User: The starting design is a 90-residue minibinder: RRRFRFDDEDDEEEFEYWRRLFEFYVELEEESGGDGLLYAIVNESMTSEEVLERLERFQQKFKDRGMDEDAEQAQRVIDYLKRAQERQRQ

Its target is a bacterial ribose-5-phosphate isomerase C-terminal domain-containing protein: MILHALEKVASEKGFSVDNYGMYSAEDQCQLTYVQVGILAAVLLNAGAADYVITGCGTGEGAMLACNSFPGVICGHVEDALDAYTFAQINDGNAIAIPFAKGFGWGGELNLEYIFEKLFAEESGQGYPRERAVPEQRNKRILDEVKK

Predicted starting complex, target first:
Amino acid sequence: MILHALEKVASEKGFSVDNYGMYSAEDQCQLTYVQVGILAAVLLNAGAADYVITGCGTGEGAMLACNSFPGVICGHVEDALDAYTFAQINDGNAIAIPFAKGFGWGGELNLEYIFEKLFAEESGQGYPRERAVPEQRNKRILDEVKK
Amino acid sequence: RRRFRFDDEDDEEEFEYWRRLFEFYVELEEESGGDGLLYAIVNESMTSEEVLERLERFQQKFKDRGMDEDAEQAQRVIDYLKRAQERQRQ
């Protein structure tokens, strides 16, 4: 469901997707939302990932855990508007999707729209466009605050 | 983009940051049950082999300093990433 939509958009954009979550009954350990945040920080800061797509039931735990670490700026995303504005205003490198709230009828399309808008343009170009410079300045300051 | 350097030999704050990340990961390994998703988007990133080598070099710094418990904690994170990467190939 989420992975399928992500792989479809990734294929169209020419990037690949690696799955670091282990949900099969054959796995010895399934990730808690705190472990997700720790591993997201490792992946992004070690250079194994350019972006991270995460989530949990509400998405709040994953977002909080991710944002507890320098080098990770994670947005809570429920729809394409969230995705686009987070990408352009906040210039982050992770999102958390709340999957227990359900996606309803057409949920696979909503996920595709999320990923299409998340990656539609180069990140951090501003929204609205005339706000790009102050938003980029705020991002730089946020990076310093989080170190 | 901007990334916190993983193998920063010249910044004691970053060294301590990574040490604590590995410690916290291991503390949570005894938990069972979770529903967290973790998908990595790879476009300009290093290969998985290069990342593992970098992590192993950082782990060696723990060993060189006599920090054996921290080196073992780093190994558990490295092992998790290895297993995940092996599943991508299958």

How does the binder sit?

Model: Every structure and outcome here is a prediction, with no binding measurement behind it. Binder residues 37 to 43 form a strand that hydrogen-bonds between two target strands. The binder's first helix lies against the target helix around Ile38, and its third helix covers target Tyr20. Each candidate is built on and compared with the best design so far, the reference.

User: What do p.Leu38Lys and p.Ala40Gly do?

Model: The candidate is predicted to bind worse. Binder Leu38 nestles among target Tyr20, Leu31, Leu39 and Val52, and Ala40 also touches Tyr20. Both replacements lose that packing and switch backbone partners as the pose shifts. Lysine probably suits this nonpolar site poorly, while glycine may loosen the strand.

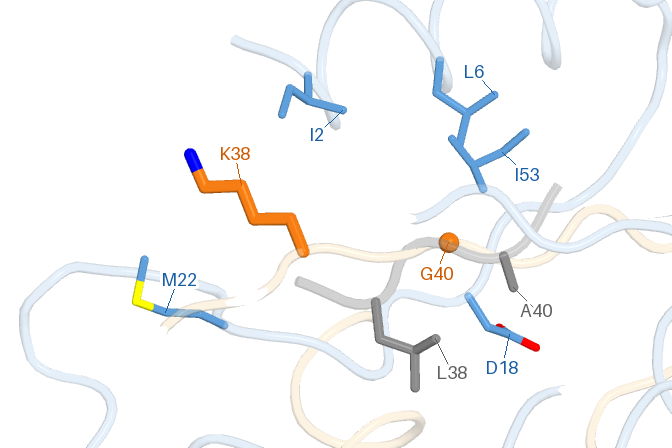
p.Leu38Lys and p.Ala40Gly near target Asp18 and Ile53, old binder overlaid on the new pose, with old side chains gray, new ones orange and target residues blue. Each close-up shows one of several predicted models, with close polar atoms joined by dashes; some don't hold up in repeat predictions, and the text doesn't count them.

User: And p.Glu29His with p.Gln88Lys?

Model: Together they are predicted to be damaging. Binder position 29 only grazes the target either way. Lys88 gains a salt bridge to target Asp18 but gives up glutamine's hydrogen bond to the Asn19 backbone, and binder Gln85 loses target Tyr20.

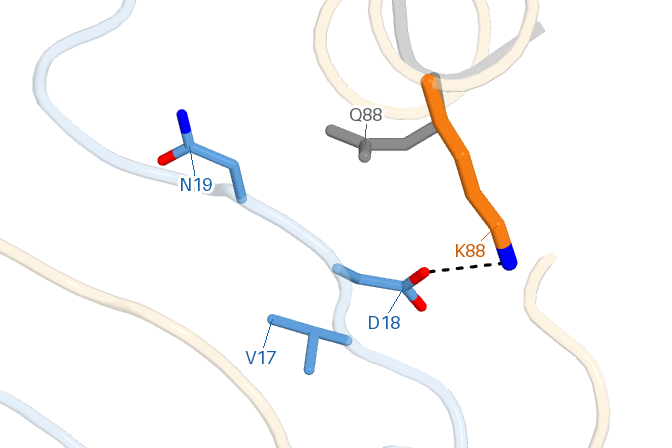
p.Gln88Lys beside target Val17, Asp18 and Asn19.

User: What about p.Leu28Tyr with p.Ile41Gln?

Model: Predicted binding is worse. Binder Tyr28 keeps target Val34 but loses Gln35. Gln41 retains the strand pairing, yet trades target Leu6 and Ile53 for Phe119. A polar amide may be unwelcome among these hydrophobic groups.

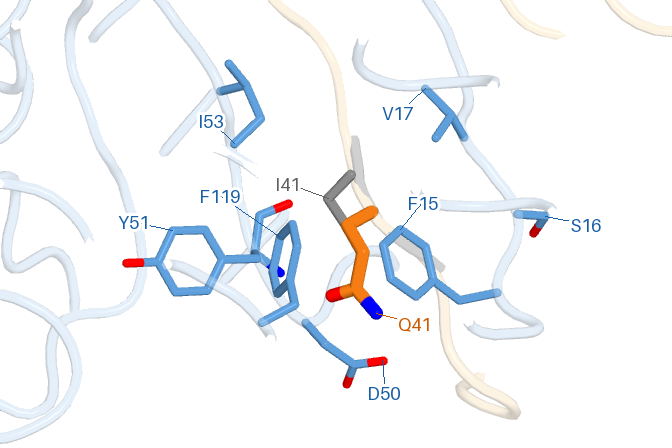
p.Ile41Gln among target Phe15, Tyr51 and Phe119.

User: How do p.Glu29Ala and p.Val77Thr fare?

Model: This pair is predicted to bind worse. Neither position makes much contact, so the cause is unclear. Elsewhere, binder Tyr17 gains a hydrogen bond to target Asn45, while binder Phe4, Phe6 and Tyr25 lose some packing.

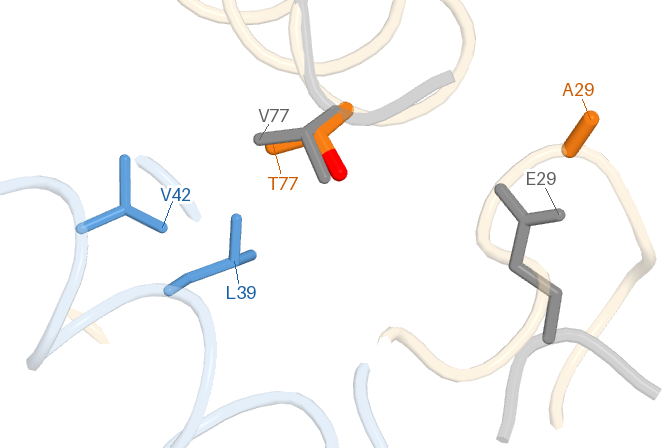
p.Glu29Ala and p.Val77Thr with target Leu39 and Val42, old binder overlaid on the new pose.

User: What follows from p.Phe4Ile and p.Asn43Asp?

Model: The candidate is predicted to bind better, and both changes enter the reference. Binder Ile4 largely gives up phenylalanine's contacts with target Asn45 and Pro70. Asp43 keeps its backbone hydrogen bond to target Asp50 but loses Phe15. The benefit may lie elsewhere, as binder Asp35 and Gly36 now reach target Met22, but neither change can be credited alone.

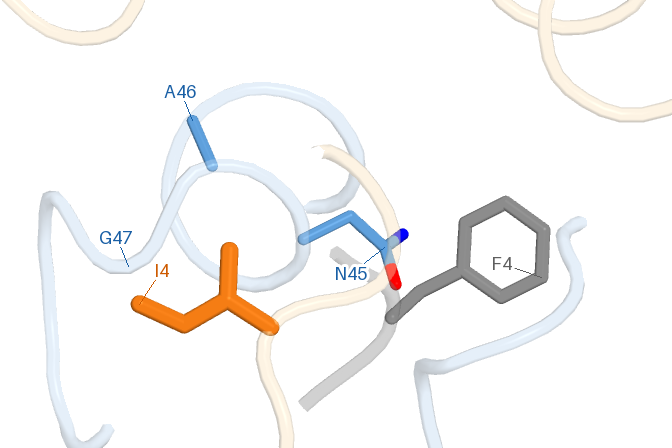
p.Phe4Ile near target Asn45 and Ala46, old binder overlaid on the new pose.

User: And p.Ser32Asp with p.Leu37Tyr?

Model: They are predicted to be damaging. Binder position 32 stays off the target. Tyr37 keeps leucine's contacts with target Gly55 and Phe99 and adds others, including Ile2 and Ile53, but binder Tyr25, Leu28 and Asp35 lose packing. The larger ring may unsettle the fit.

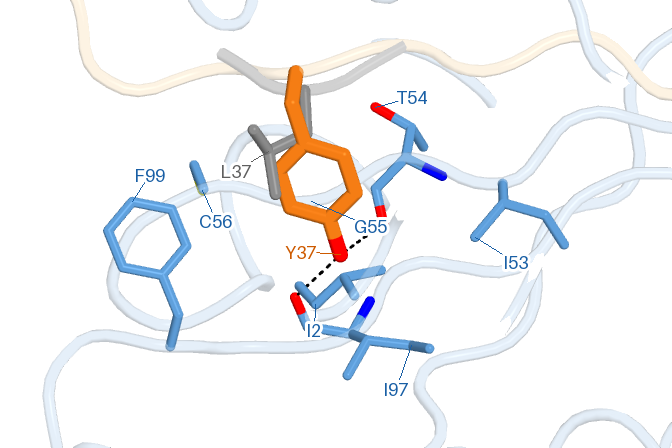
p.Leu37Tyr among target Ile2, Thr54, Ile97 and Phe99.

User: What does p.Tyr80Asn do?

Model: It is predicted to bind worse. Binder Tyr80 hydrogen-bonds to the backbone of target Tyr20 and Cys29 and rests against Leu31 and Leu39. Asparagine appears too short for either job.

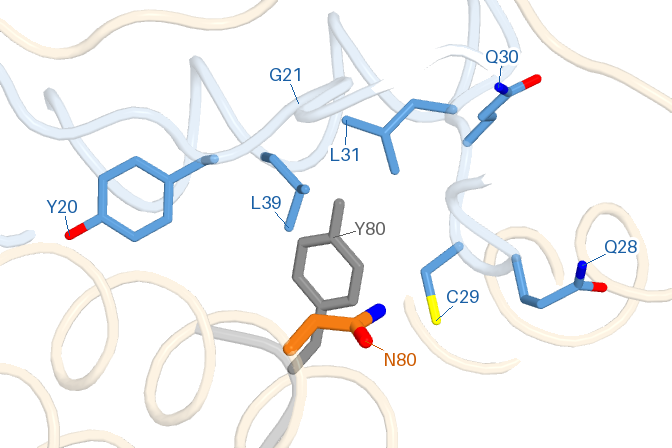
p.Tyr80Asn near target Tyr20, Cys29, Leu31 and Leu39.

User: How about p.Val42Arg?

Model: This change is predicted to be advantageous and is carried forward. Binder Arg42 preserves valine's backbone pairing with target Ser16 and exchanges contact with Ala49 for a salt bridge to Asp18. A long, positive side chain plausibly suits this acidic neighbour.

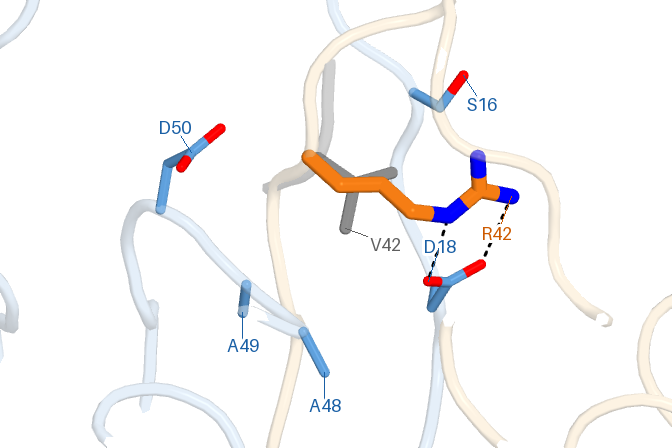
p.Val42Arg beside target Ser16 and Asp18.

User: And p.Ala40Ile?

Model: It is predicted to be tolerated, with no clear gain, so the reference keeps alanine. Binder Ile40 adds target Asp18 and Ala49 to the existing packing against Tyr20, while other contacts come and go.

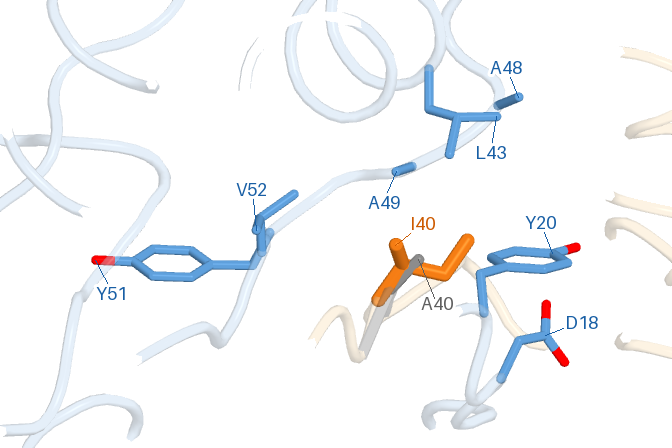
p.Ala40Ile among target Asp18, Tyr20 and Ala49.

User: What happens with p.Arg87Ser?

Model: Predicted binding is about the same, and the reference stands. Binder Arg87 touches target Tyr23 and forms a salt bridge with Asp27. Serine does neither, suggesting that these loop contacts contribute little.

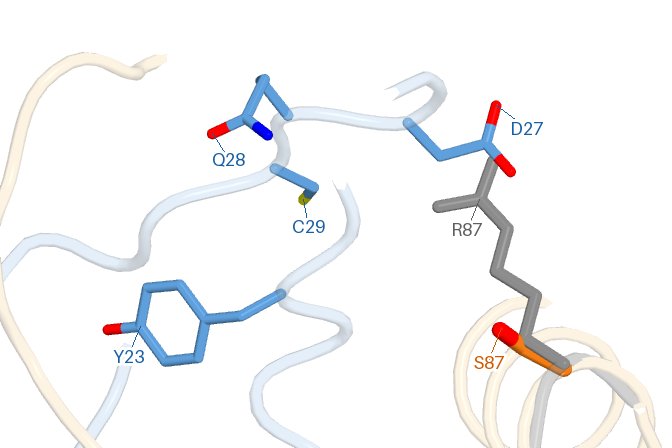
p.Arg87Ser near target Tyr23 and Asp27.

User: What about p.Ser32Gln with p.Gly36Asn?

Model: The candidate is predicted to bind better and becomes the reference. Binder Gly36 has only a backbone bond to target Leu31. Asn36 bonds to that residue through its side chain, pairs its own backbone with target Met22, and touches Tyr33 and Val36. Binder Gln32 merely brushes target Thr32, so asparagine seems the likelier contributor, though it is not tested alone.

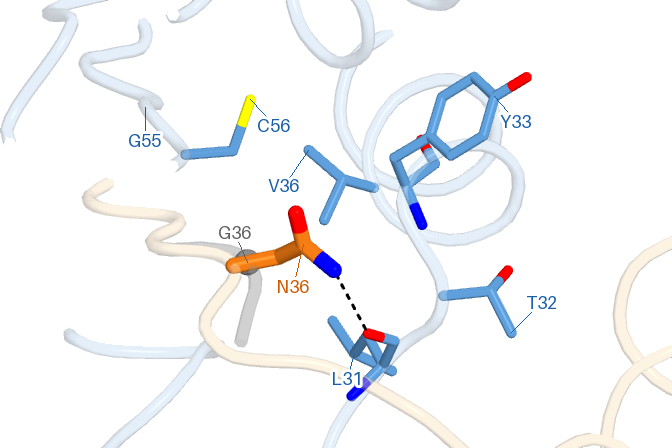
p.Gly36Asn among target Leu31, Tyr33 and Val36.

User: How do p.Leu38Phe and p.Ala40Ile fare?

Model: Worse binding is predicted. Binder Phe38 extends leucine's packing to target residues including Val36, Leu43 and Val52, and Ile40 again reaches target Ala49. However, binder Asn36 loses its bond to target Met22. The added bulk may crowd the strand.

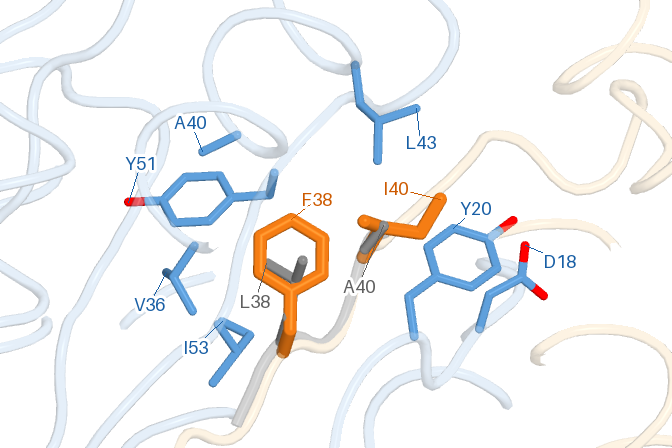
p.Leu38Phe and p.Ala40Ile near target Tyr20, Val36 and Leu43.

User: And p.Ile41Val?

Model: It is predicted to bind far worse. Binder Val41 keeps the backbone pairing but swaps target Val17 for Phe119, and binder Tyr39 loses Val17 too. Isoleucine's extra carbon apparently helps fill the hydrophobic space between the target strands.

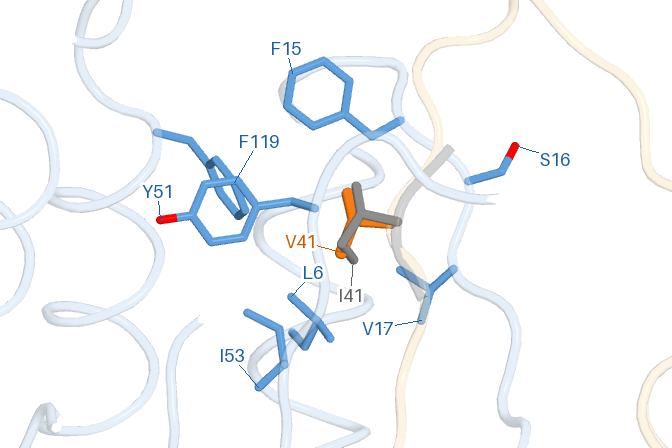
p.Ile41Val among target Leu6, Phe15, Val17 and Tyr51.

User: What does p.Leu28Glu do?

Model: The change is predicted to be severely damaging. Binder Leu28 lies against target Val34 and Gln35, whereas glutamate leaves both for Thr32. A charged group is probably a poor cover for this helical surface.

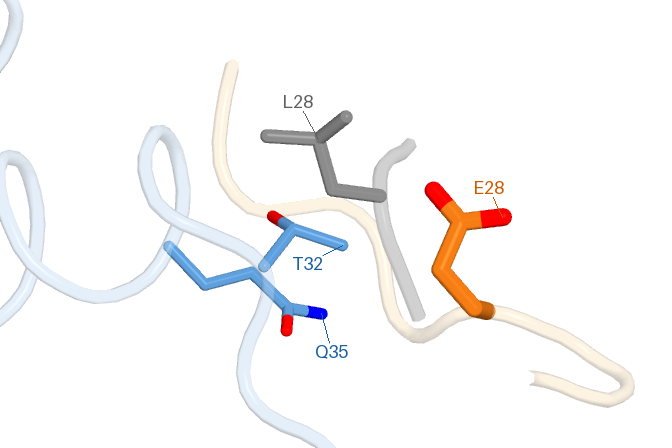
p.Leu28Glu near target Thr32 and Gln35, old binder overlaid on the new pose.

User: What about p.Gly34Asp with p.Ala40Ile?

Model: This candidate is predicted to bind far worse. Binder Asp34 keeps glycine's backbone bond to target Leu31, and Ile40 makes its usual extra contacts. Binder Ile41 loses target Val17, and Glu44 its bond to target Gly14, though these losses hardly explain so large a drop.

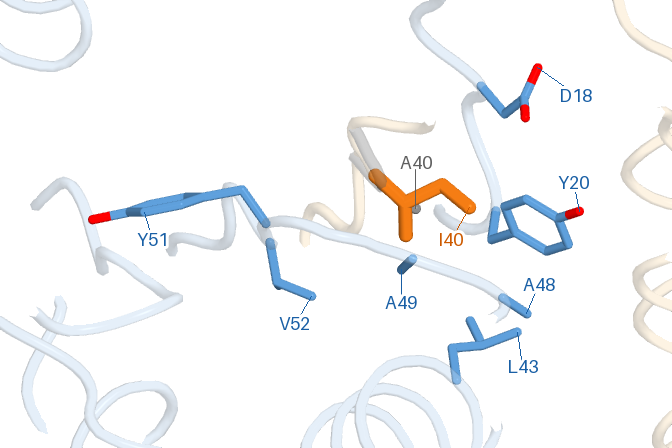
p.Ala40Ile beside target Asp18, Tyr20 and Ala49.

User: And p.Ala40Ile alone, on this reference?

Model: Here it is predicted to be damaging. Its own contacts match those seen when it is tolerated, but binder Tyr39 and Ile41 both lose target Val17, so room for bulk seems to depend on context. The milder drop also suggests that Asp34 adds harm in the previous candidate, perhaps by restricting the loop.

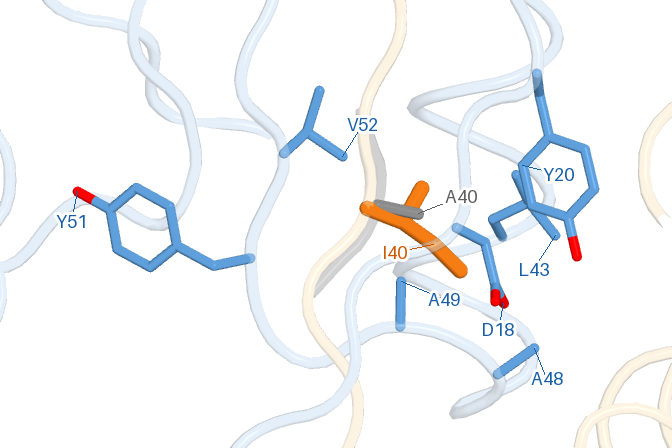
p.Ala40Ile with target Asp18, Tyr20 and Leu43.

User: How about p.Leu38Phe with p.Glu44Ala?

Model: The pair is predicted to bind worse. Binder Phe38 again touches more of the pocket than leucine, while Tyr39 loses target Ile53. Ala44 meets target Phe15 but lacks the backbone bond to Gly14. Either change could be responsible.

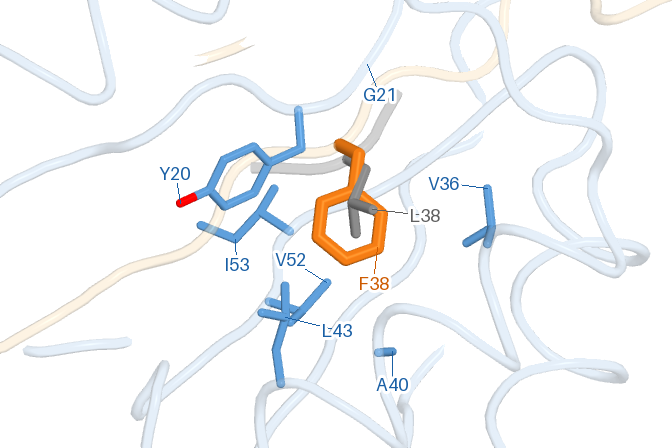
p.Leu38Phe among target Tyr20, Val36, Leu43 and Val52.

User: What follows from p.Tyr25Leu and p.Ala40Val?

Model: Much worse binding is predicted. Binder Leu25 still touches target Gln35, Ile38 and Leu39, but its backbone no longer bonds to Gln35. Val40 adds target Ala49, while binder Tyr39 loses target Val17. Small shifts in both helix and strand may add up.

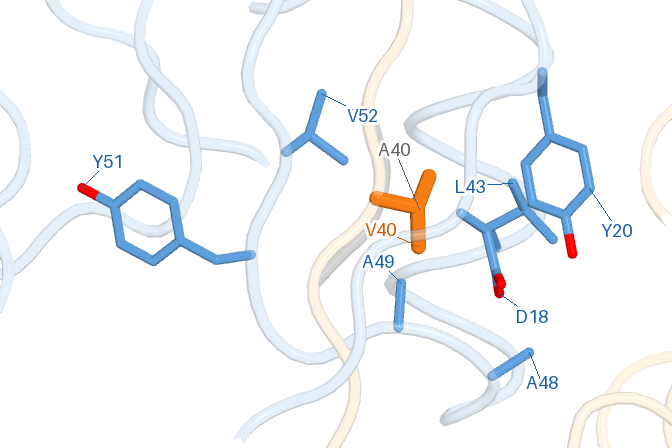
p.Ala40Val near target Asp18, Tyr20 and Ala49.

User: And p.Ala40Ile with p.Ile41Val?

Model: They are predicted to be damaging, though less so than p.Ile41Val alone. Binder Ile40 adds packing against target Asp18 and Ala49, which may partly compensate, but Val41 still misses target Val17.

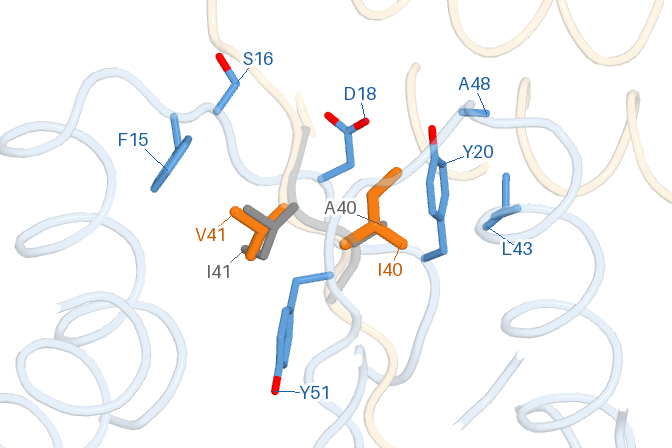
p.Ala40Ile and p.Ile41Val among target Phe15, Asp18, Tyr20 and Tyr51.

User: Which design is best overall?

Model: The one carrying p.Phe4Ile, p.Ser32Gln, p.Gly36Asn, p.Val42Arg and p.Asn43Asp. It is predicted to bind far better than the start, with a confidently modelled interface.

Its sequence is: RRRIRFDDEDDEEEFEYWRRLFEFYVELEEEQGGDNLLYAIRDESMTSEEVLERLERFQQKFKDRGMDEDAEQAQRVIDYLKRAQERQRQ

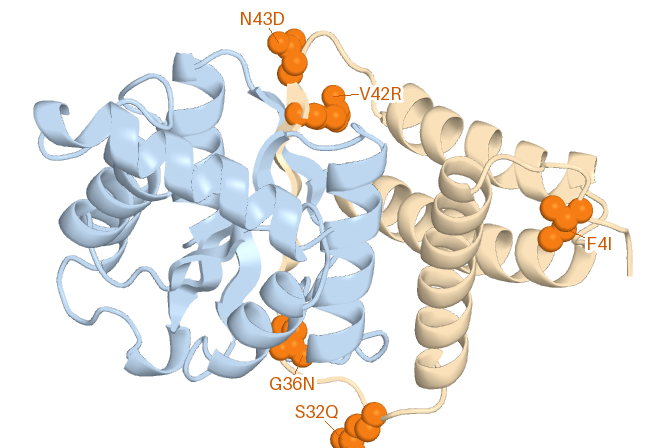
The final complex, target pale blue and binder pale orange, with side chains that differ from the start as orange spheres.

User: What does this target want from a binder?

Model: The predictions favor a strand paired along both edges, with closely fitted side chains: leucines at binder positions 37 and 38, a small alanine at 40 and, most clearly, isoleucine at 41. Polar groups are favored where they have partners, as with binder Arg42 beside target Asp18, and probably Asn36 at the target's Leu31 backbone. On the binder's helices, the predictions favor nonpolar Leu28, the ring and hydroxyl of Tyr80, and possibly Tyr25, while Arg87's salt bridge appears dispensable.

They argue against a negative charge at 28 and shorter side chains at 41 or 80. Paired changes also cast doubt on lysine at 38, aspartate at 34 and aromatic rings at 37 or 38. Extra bulk along the strand often adds local contacts while costing others, without improving predicted binding.